Substitutions in a nanobody against a putative Se/S carrier protein

The target is the putative Se/S carrier protein-like domain-containing protein from Desulfuribacillus.

Target sequence, possibly a single domain: MNRNYNRLLTFDSTHQALQLETILDTMDIDFDIRPIPPALYAGCGLAIEFKSEDIDTVKQAITEHQVVSKSFYKKVDKQYIEL

Starting nanobody, numbered sequentially along the chain: QVQLVQSGGGLVQAGGSLRLSCAASVRISSFLKMGWYRQAPGKQRELVADITYGGRTNYADSGKGRFTISRDNAKNTVYLQMNRLKPEDTAVYYCHAESFRGGGDEAWGQGTQVTVSS

The predicted pose of the binder on its target:
């Protein structure tokens, strides 16, 4: 289990996040699903975190499967910067 | 208040098997993830395995290929099947559940001792 994720993708709905989780689980990338970090949003919502090396693969999966997502972020120290 | 009640630990010889159970006081479909952590004396608590709301399973390298996490929504219970146990698996095992909300909205079981003798 690898926990050095430095990219994060947010969604407007739980359904969208779960949809992408299912798609990415069929691929050979390291990712995790989690609640949106409190630093970004204190309410309910899901995010998918992954490694910077996989960003193009994640974007391709979104395009190919027509997944609706909200925003990409990079993690620098304990802060998130929208890409 | 969510309660997680664990069972199934104990003493076993190396090469043996144990199944840990964790029953929740609420429907487990209310959690984003449920799983198991363990803590050996003098070590930090570490993830062993988890299962997401969508059914995706994750395993730490230490138990990969030997441990299986599963769930039974009807019984509100998550299981960890541990096969081919090694002395290095000796630890207190904790059930964990994480909600869909961020900010540390989580629950922990009481812990159960697993002891693997050589």
């Amino acid at each position: 289990m690898n926990r050095n994720y430095n990219r994060l993708l947010t969604f407007d709905s739980t359904h969208q996040a779960l949809q992408l989780e299912t798609i990415l689980d069929t691929m050979d990338i390291d990712f995790d699903i989690r609640p949106i970090p409190p630093a970004l949003y204190a309410g309910c919502g899901l995010a998918i975190e992954f490694k910077s090396e996989d960003i193009d693969t994640v974007k391709q999966a979104i395009t190919e499967h027509q997944v609706v997502s909200k925003s990409f972020y990079k993690k620098v120290d304990k802060q998130y910067i929208e890409l | 208040q969510v309660q997680l009640v664990q069972s199934g630990g104990g003493l076993v010889q190396a090469g043996g098997s144990l199944r840990l159970s964790c029953a929740a006081s609420v429907r487990i479909s209310s959690f984003l993830k449920m799983g198991w952590y363990r803590q050996a004396p003098g070590k930090q608590r570490e993830l062993v395995a988890d299962i997401t709301y969508g059914g995706r399973t994750n395993y730490a390298d230490s138990g990969k290929g030997r441990f299986t996490i599963s769930r039974d929504n009807a019984k509100n219970t998550v299981y960890l099947q541990m096969n081919r146990l090694k002395p290095e698996d000796t630890a207190v095992y904790y059930c964990h559940a994480e909600s869909f909300r961020g900010g540390g909205d989580e629950a922990w079981g009481q812990g159960t001792q697993v002891t693997v003798s050589s």

All structures and outcomes described here are computed predictions, and none has been measured.

1. The starting nanobody is the first template, and the first mutant changes its CDR3 arginine 101 to tyrosine. The arginine rests against target Cys44. Predicted affinity falls sharply, and the template is kept. The mutant has no reliable modelled position on the target. One contact hardly explains so large a loss, so the arginine's charge or its influence on the loop may matter.

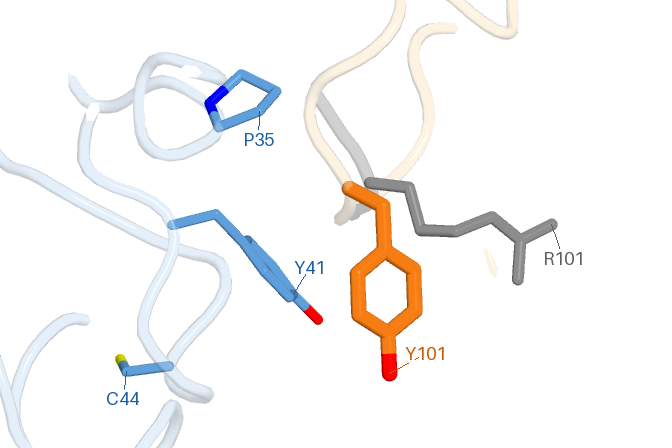
Arginine 101 to tyrosine near target Pro35, Tyr41 and Cys44, with the old side chain gray, the new one orange and target residues blue. In every panel, a dashed line is a polar contact in that particular model; some don't hold up in repeat predictions, and the text doesn't count them.

2. Three substitutions come together: leucine 32 to isoleucine, arginine 56 to glycine and asparagine 58 to aspartate. In CDR1, Leu32 lies on the target's strand residues Ile33, Arg34, Pro35 and Leu46. In CDR2, Arg56 forms a salt bridge with target Asp25 and a hydrogen bond to the backbone of Phe31, while Asn58 meets target Met1. The mutant ranks far lower and is dropped. Its binding mode is uncertain. Glycine cannot replace the arginine's polar bonds, a plausible cause, although the other substitutions may contribute.

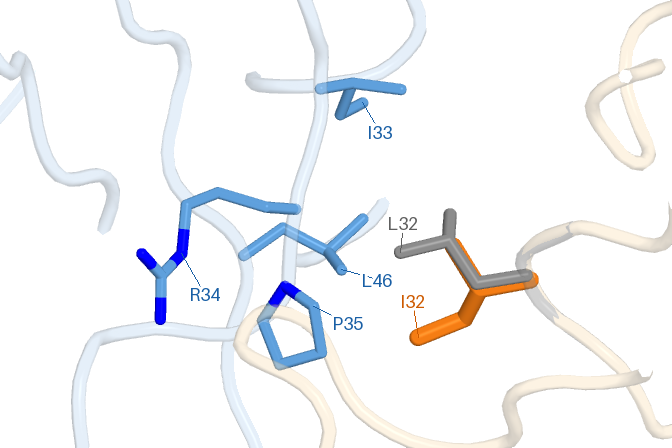
Leucine 32 to isoleucine, overlaid on the template's pose, with target Ile33, Arg34, Pro35 and Leu46.

3. CDR2 receives glycine 54 to leucine, asparagine 58 to glycine and tyrosine 59 to leucine. Gly54 only grazes the target's helical Leu18 and Glu21; Asn58 rests on target Met1, which Tyr59 scarcely reaches. The modelled interaction gets stronger, and this mutant becomes the template. Leu54 now lies against target Leu18, and the backbone of Leu59 hydrogen-bonds to that of Met1. Elsewhere, binder Leu47 gains contact with target Arg3, binder Asp50 nears the like-charged target Asp32, and binder Lys33 loses its packing against target Ile33. The new hydrophobic contact and backbone bond probably outweigh these costs, but no single substitution can be credited.

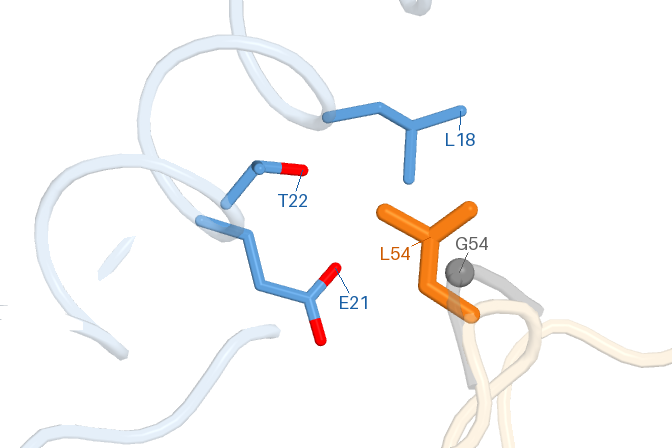
Glycine 54 to leucine, with target Leu18, Glu21 and Thr22.

4. This mutant pairs lysine 33 to tyrosine with arginine 56 to lysine. Lys33 sits near target Arg3, makes a salt bridge with Asp32 and bonds to the backbone of Ile33. Arg56 similarly holds target Asp25 and Phe31. The predicted effect is strongly negative, so the template stands. No dependable complex emerges. Tyrosine lacks the charge for one salt bridge, and lysine offers fewer hydrogen-bond donors than arginine at the other, so either could be responsible.

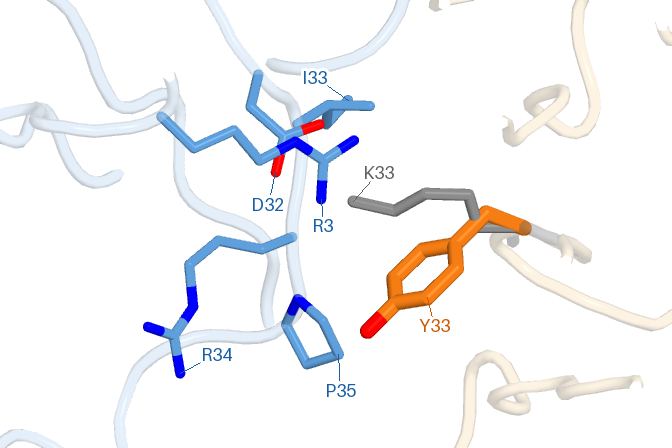
Lysine 33 to tyrosine, superposed on the template's pose, with target Arg3, Asp32 and Ile33.

5. Leucine 32 to arginine accompanies two reversions, glycine 58 to asparagine and leucine 59 to tyrosine. Leu32 covers the strand patch around target Pro35, Gly58 brushes target Met1, and Leu59 bonds to the Met1 backbone. Predicted affinity decreases greatly, and none of the three is retained. New contacts cannot be assigned with confidence. A charge on the largely nonpolar patch is probably costly, and the reversions may also undo part of the earlier gain.

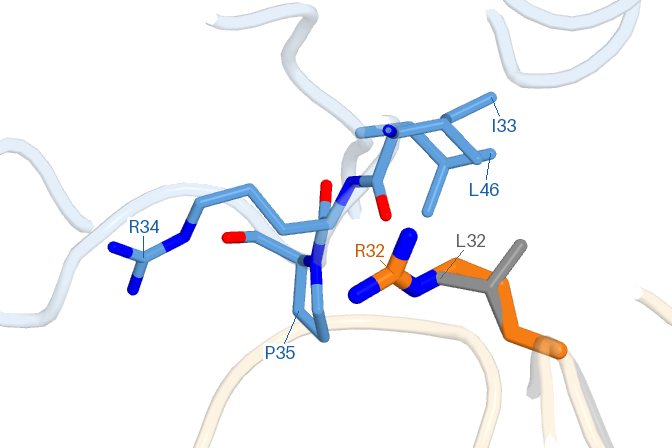
Leucine 32 to arginine, placed on the template's pose, with target Ile33, Arg34, Pro35 and Leu46.

6. The substitutions are lysine 33 to tryptophan, arginine 56 to valine and leucine 59 to phenylalanine. The two basic residues pair with target Asp32 and Asp25, and Leu59 bonds to target Met1. The mutant ranks far below the template and is set aside. It cannot be placed reliably, but hydrophobic side chains can form neither salt bridge, which is a likely reason.

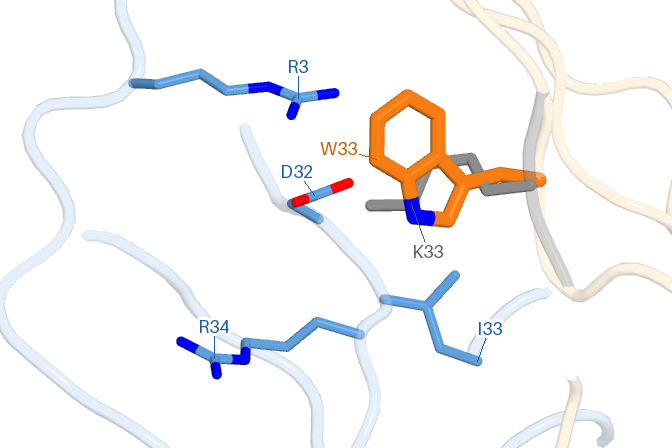
Lysine 33 to tryptophan, overlaid on the template's pose, with target Arg3, Asp32, Ile33 and Arg34.

7. Tyrosine 53 to histidine, leucine 54 to methionine and glycine 102 to serine are combined. Tyr53 and Leu54 both lean on target Leu18, while Gly102 in CDR3 lightly touches target Pro35 and Ile36. Predicted affinity falls, leaving the template in place. His53 and Met54 now contact target Glu21 instead, the histidine with a hydrogen bond, and Ser102 bonds to the backbone of target Ile36. Binder Thr52 loses its bond to Glu21, and binder Phe100 leaves target Thr14. The new polar bonds seem not to repay these losses and the uncovering of Leu18.

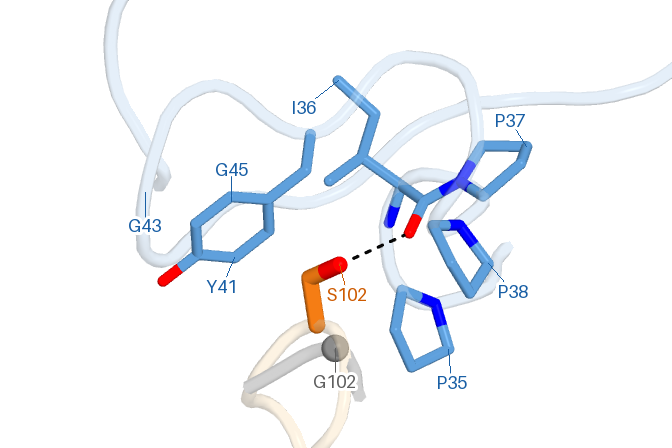
Glycine 102 to serine, with target Pro35, Ile36, Pro37 and Pro38.

8. Glycine 58 to serine is made with glutamate 98 to aspartate. Gly58 is only marginally in contact with target Met1, and Glu98 in CDR3 lies against target Pro35. Predicted affinity rises, and both substitutions enter the template. Ser58 settles against Met1, Asp98 keeps the proline contact, and binder Gly103 gains a backbone-to-backbone hydrogen bond with target Ile36. Serine may fill a small gap, and the shorter acid may let CDR3 sit closer; their contributions cannot be separated.

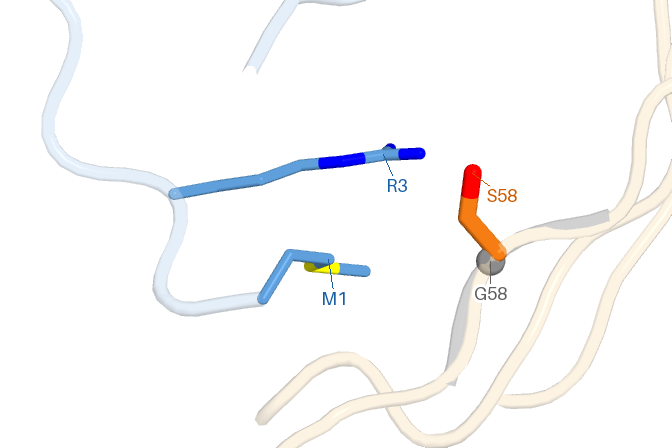
Glycine 58 to serine, with target Met1 and Arg3.

9. The next mutant carries leucine 32 to tyrosine and leucine 54 to tyrosine. Leu32 occupies the target's strand patch, and in this template Leu54 touches both Leu18 and Glu21 of the target helix. The modelled interaction gets much weaker, and both leucines stay. With no trustworthy pose to inspect, a reasonable inference is that a rigid aromatic ring is too bulky for at least one site.

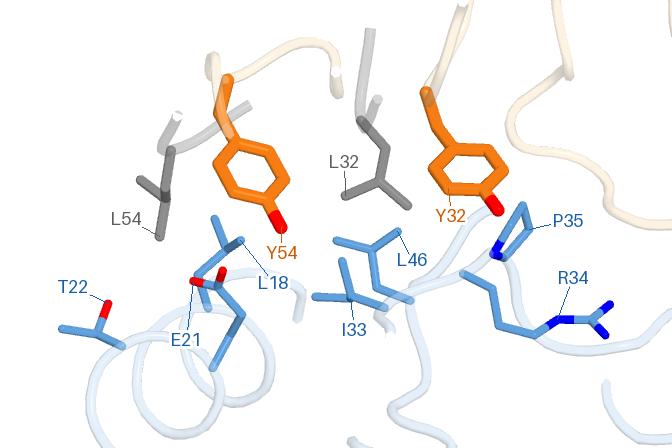
Leucine 32 to tyrosine and leucine 54 to tyrosine, with target Leu18, Glu21, Ile33, Pro35 and Leu46.

10. Arginine 56 to serine is made alone. Although near the positive target Arg3, the arginine lies against Asp25 and Phe31, forming a salt bridge with the first and bonding to the backbone of the second. The predicted effect is large and negative, so Arg56 remains. The mutant's placement is uncertain, but the loss belongs to this position. Serine is uncharged and presumably too short to reach either partner.

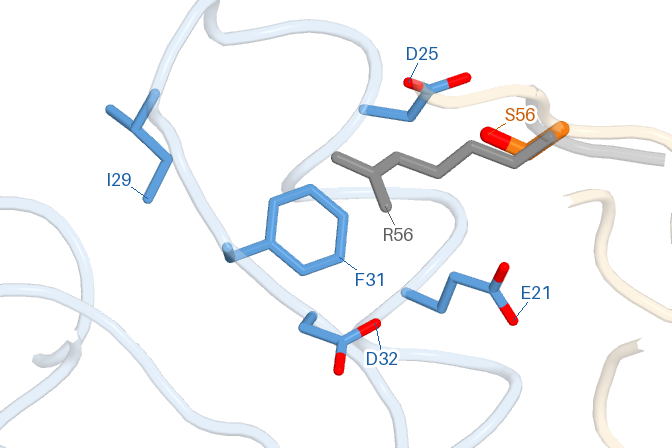
Arginine 56 to serine, superposed on the template's pose, with target Glu21, Asp25 and Phe31.

11. Serine 58 to aspartate alters a residue resting on target Met1. Predicted affinity is essentially unchanged, and the template keeps its serine. Asp58 preserves the Met1 contact and adds a salt bridge to target Arg3. The cost of stripping water from the charges may cancel their attraction.

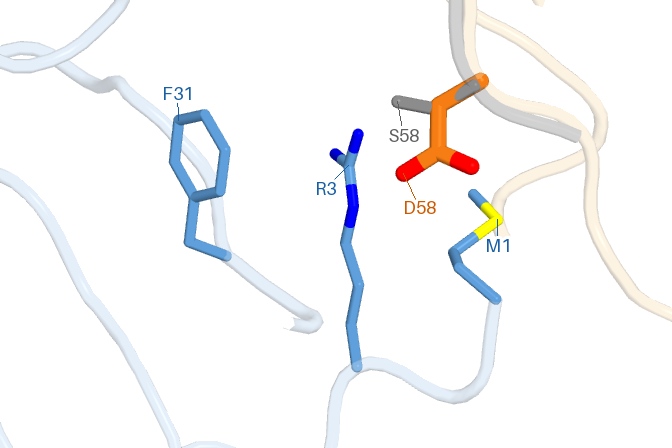
Serine 58 to aspartate, with target Met1, Arg3 and Phe31.

12. In CDR3, serine 99 to leucine enlarges a side chain that only skims target Pro35. The mutant ranks lower and is not adopted. Leucine makes no more contact than serine, so the contacts do not explain the result; an effect on loop shape is possible.

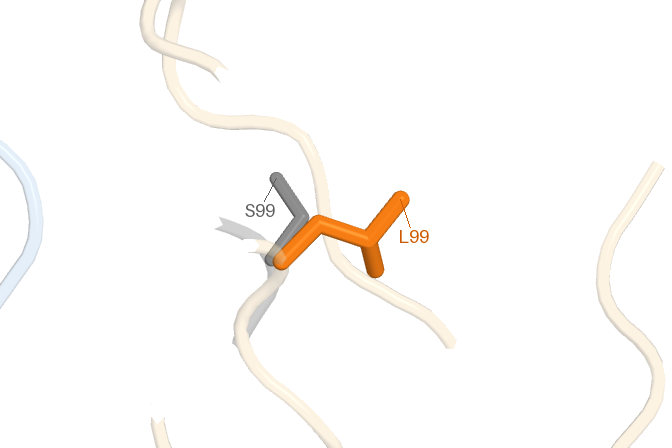
Serine 99 to leucine, with no target residue near enough to be drawn.

13. Aspartate 50 to glutamate lengthens a CDR2 acid that pairs with target Arg3 and lies near target Asp32. Predicted affinity decreases, and Asp50 is retained. Glu50 has the same partners, but binder Arg56 switches its salt bridge from target Asp25 to Glu21 and loses its bond to Phe31. Binder Leu54 also parts from Glu21. The extra methylene appears to disturb the fit of the rest of CDR2.

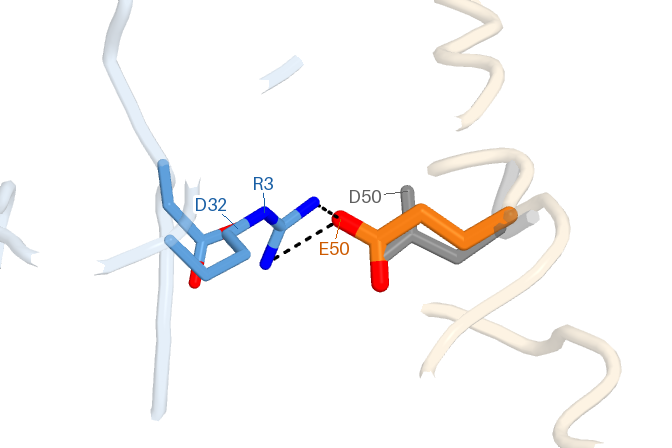
Aspartate 50 to glutamate, with target Arg3 and Asp32.

14. Glycine 102 to aspartate adds a side chain where CDR3 passes lightly over target Pro35, Ile36 and Gly45. Predicted affinity falls steeply, and the template is unchanged. Asp102 reaches target Pro38, but the backbone bond between binder Gly103 and target Ile36 disappears. Glycine's small size or flexibility probably permits the close approach that this bond requires.

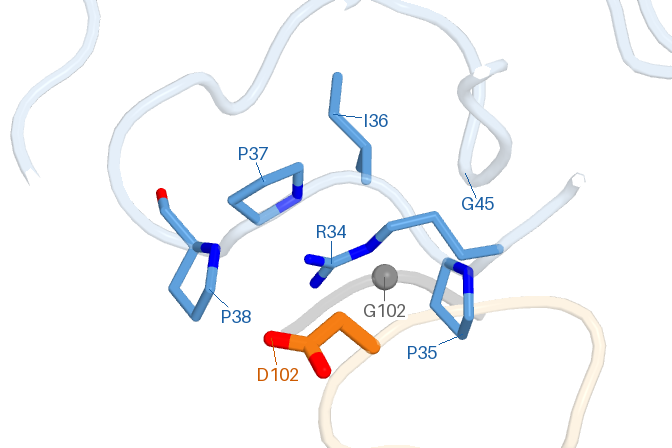
Glycine 102 to aspartate, with target Pro35, Ile36, Pro38 and Gly45.

15. Leucine 54 to isoleucine is paired with serine 99 to aspartate. Leu54 sits against target Leu18 and Glu21, whereas Ser99 hardly meets target Pro35. A much weaker modelled interaction results, and the mutant is discarded. Its contacts are unresolved. Branching near the backbone may suit position 54 poorly, or position 99 may again be sensitive to replacement.

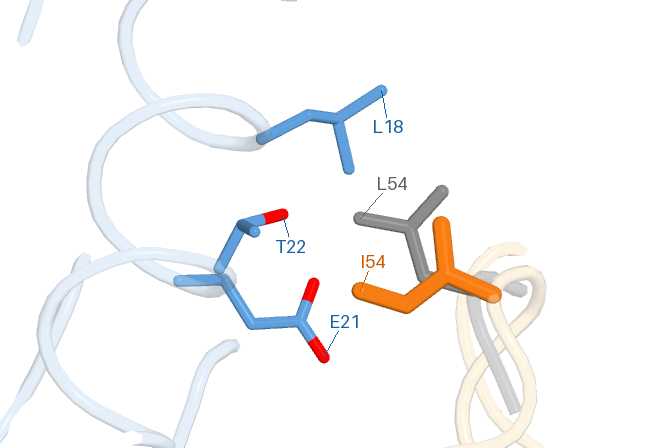
Leucine 54 to isoleucine, placed on the template's pose, with target Leu18, Glu21 and Thr22.

16. This mutant has lysine 33 to arginine, aspartate 98 to threonine and serine 99 to asparagine. Lys33 bonds to target Asp32 and Ile33, Asp98 lies on target Pro35, and Ser99 grazes that proline. It ranks far lower, so the template holds. No well-defined complex is predicted. Arginine keeps the charge but may not fit the lysine's site, and the two CDR3 substitutions could equally be the cause.

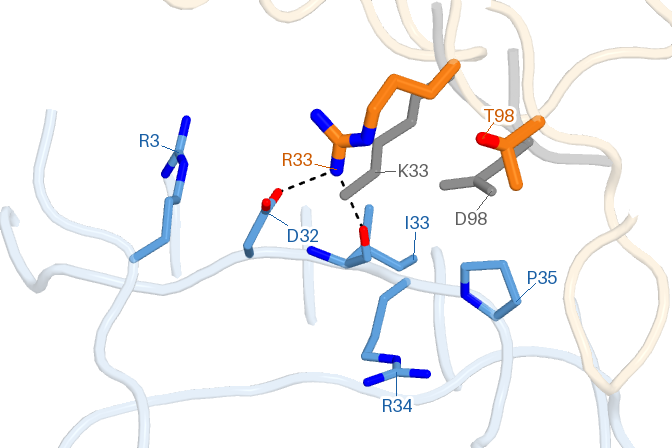
Lysine 33 to arginine and aspartate 98 to threonine, with target Arg3, Asp32, Ile33 and Pro35.

17. Leucine 32 to methionine changes the residue covering target Ile33, Arg34, Pro35 and Leu46. Predicted affinity increases, making this mutant the template. Methionine touches the same residues, so no new partner accounts for the gain. Its flexible, unbranched, nonpolar chain may simply follow the surface more closely.

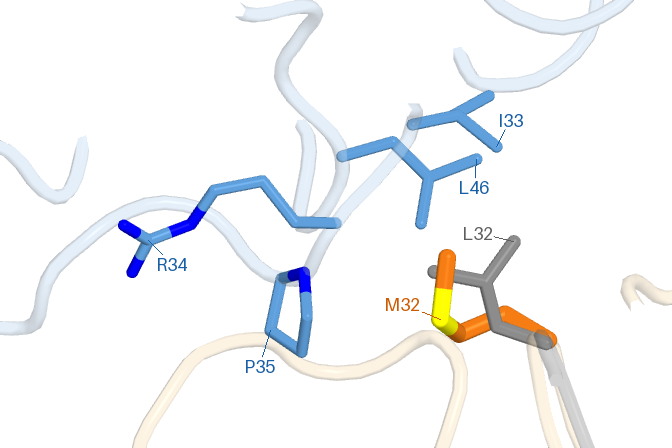
Leucine 32 to methionine, with target Ile33, Arg34, Pro35 and Leu46.

18. Leucine 59 to alanine comes with glycine 102 to valine. Leu59 bonds through its backbone to target Met1, and Gly102 skims target Pro35, Ile36 and Gly45. The predicted effect is strongly negative, and neither is carried forward. Ala59 keeps the backbone bond, while Val102 presses on Gly45 and binder Gly103 loses its bond to Ile36. The resemblance to mutant 14 points to position 102, although alanine may share responsibility.

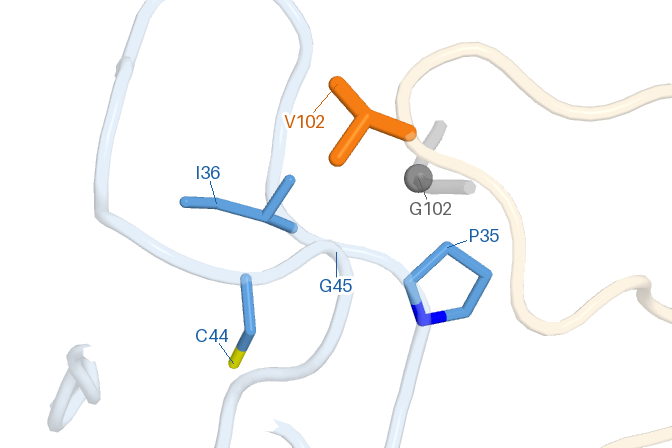
Glycine 102 to valine, with target Pro35, Ile36, Cys44 and Gly45.

The best design is mutant 17, which ranks far higher than the starting nanobody and has a confidently predicted interface. It carries leucine 32 to methionine, glycine 54 to leucine, asparagine 58 to serine, tyrosine 59 to leucine and glutamate 98 to aspartate.

Final sequence: QVQLVQSGGGLVQAGGSLRLSCAASVRISSFMKMGWYRQAPGKQRELVADITYLGRTSLADSGKGRFTISRDNAKNTVYLQMNRLKPEDTAVYYCHADSFRGGGDEAWGQGTQVTVSS

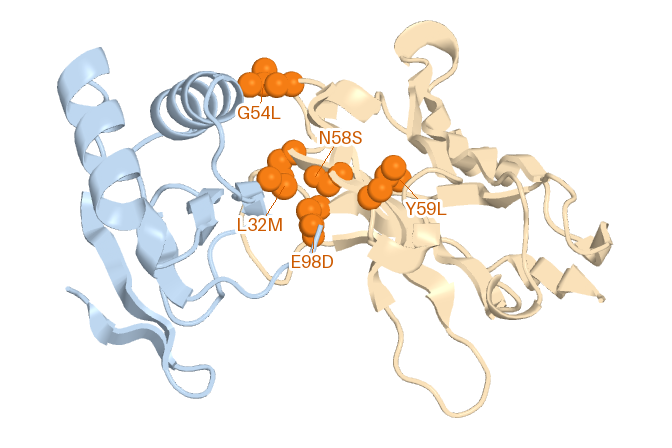
The whole final complex, with the target pale blue, the binder pale orange and side chains that differ from the start as orange spheres.

The predictions favor a binder that covers two largely nonpolar areas of this target. A flexible hydrophobic side chain at position 32, best methionine among those tried, suits the strand patch, with binder Phe100 against target Thr14 and Leu46. Binder Tyr53 and Leu54 cover the helix at target Leu18, and binder Thr52 bonds to nearby Glu21. Around them, the favored charges are binder Lys33 for target Asp32, Arg56 for Asp25, and the short Asp50 for Arg3. Backbone bonds from binder Leu59 to target Met1 and from Gly103 to Ile36 complete the interface, accompanied by serine or aspartate at binder position 58, aspartate at 98 and glycine at 102.

The predictions disfavor removing the binder's Arg56 or Arg101, lengthening Asp50, enlarging Ser99 or adding a side chain at 102. On the less direct evidence of combined substitutions, they also argue against replacing Lys33 or Leu54, and against charged, aromatic or beta-branched residues at position 32.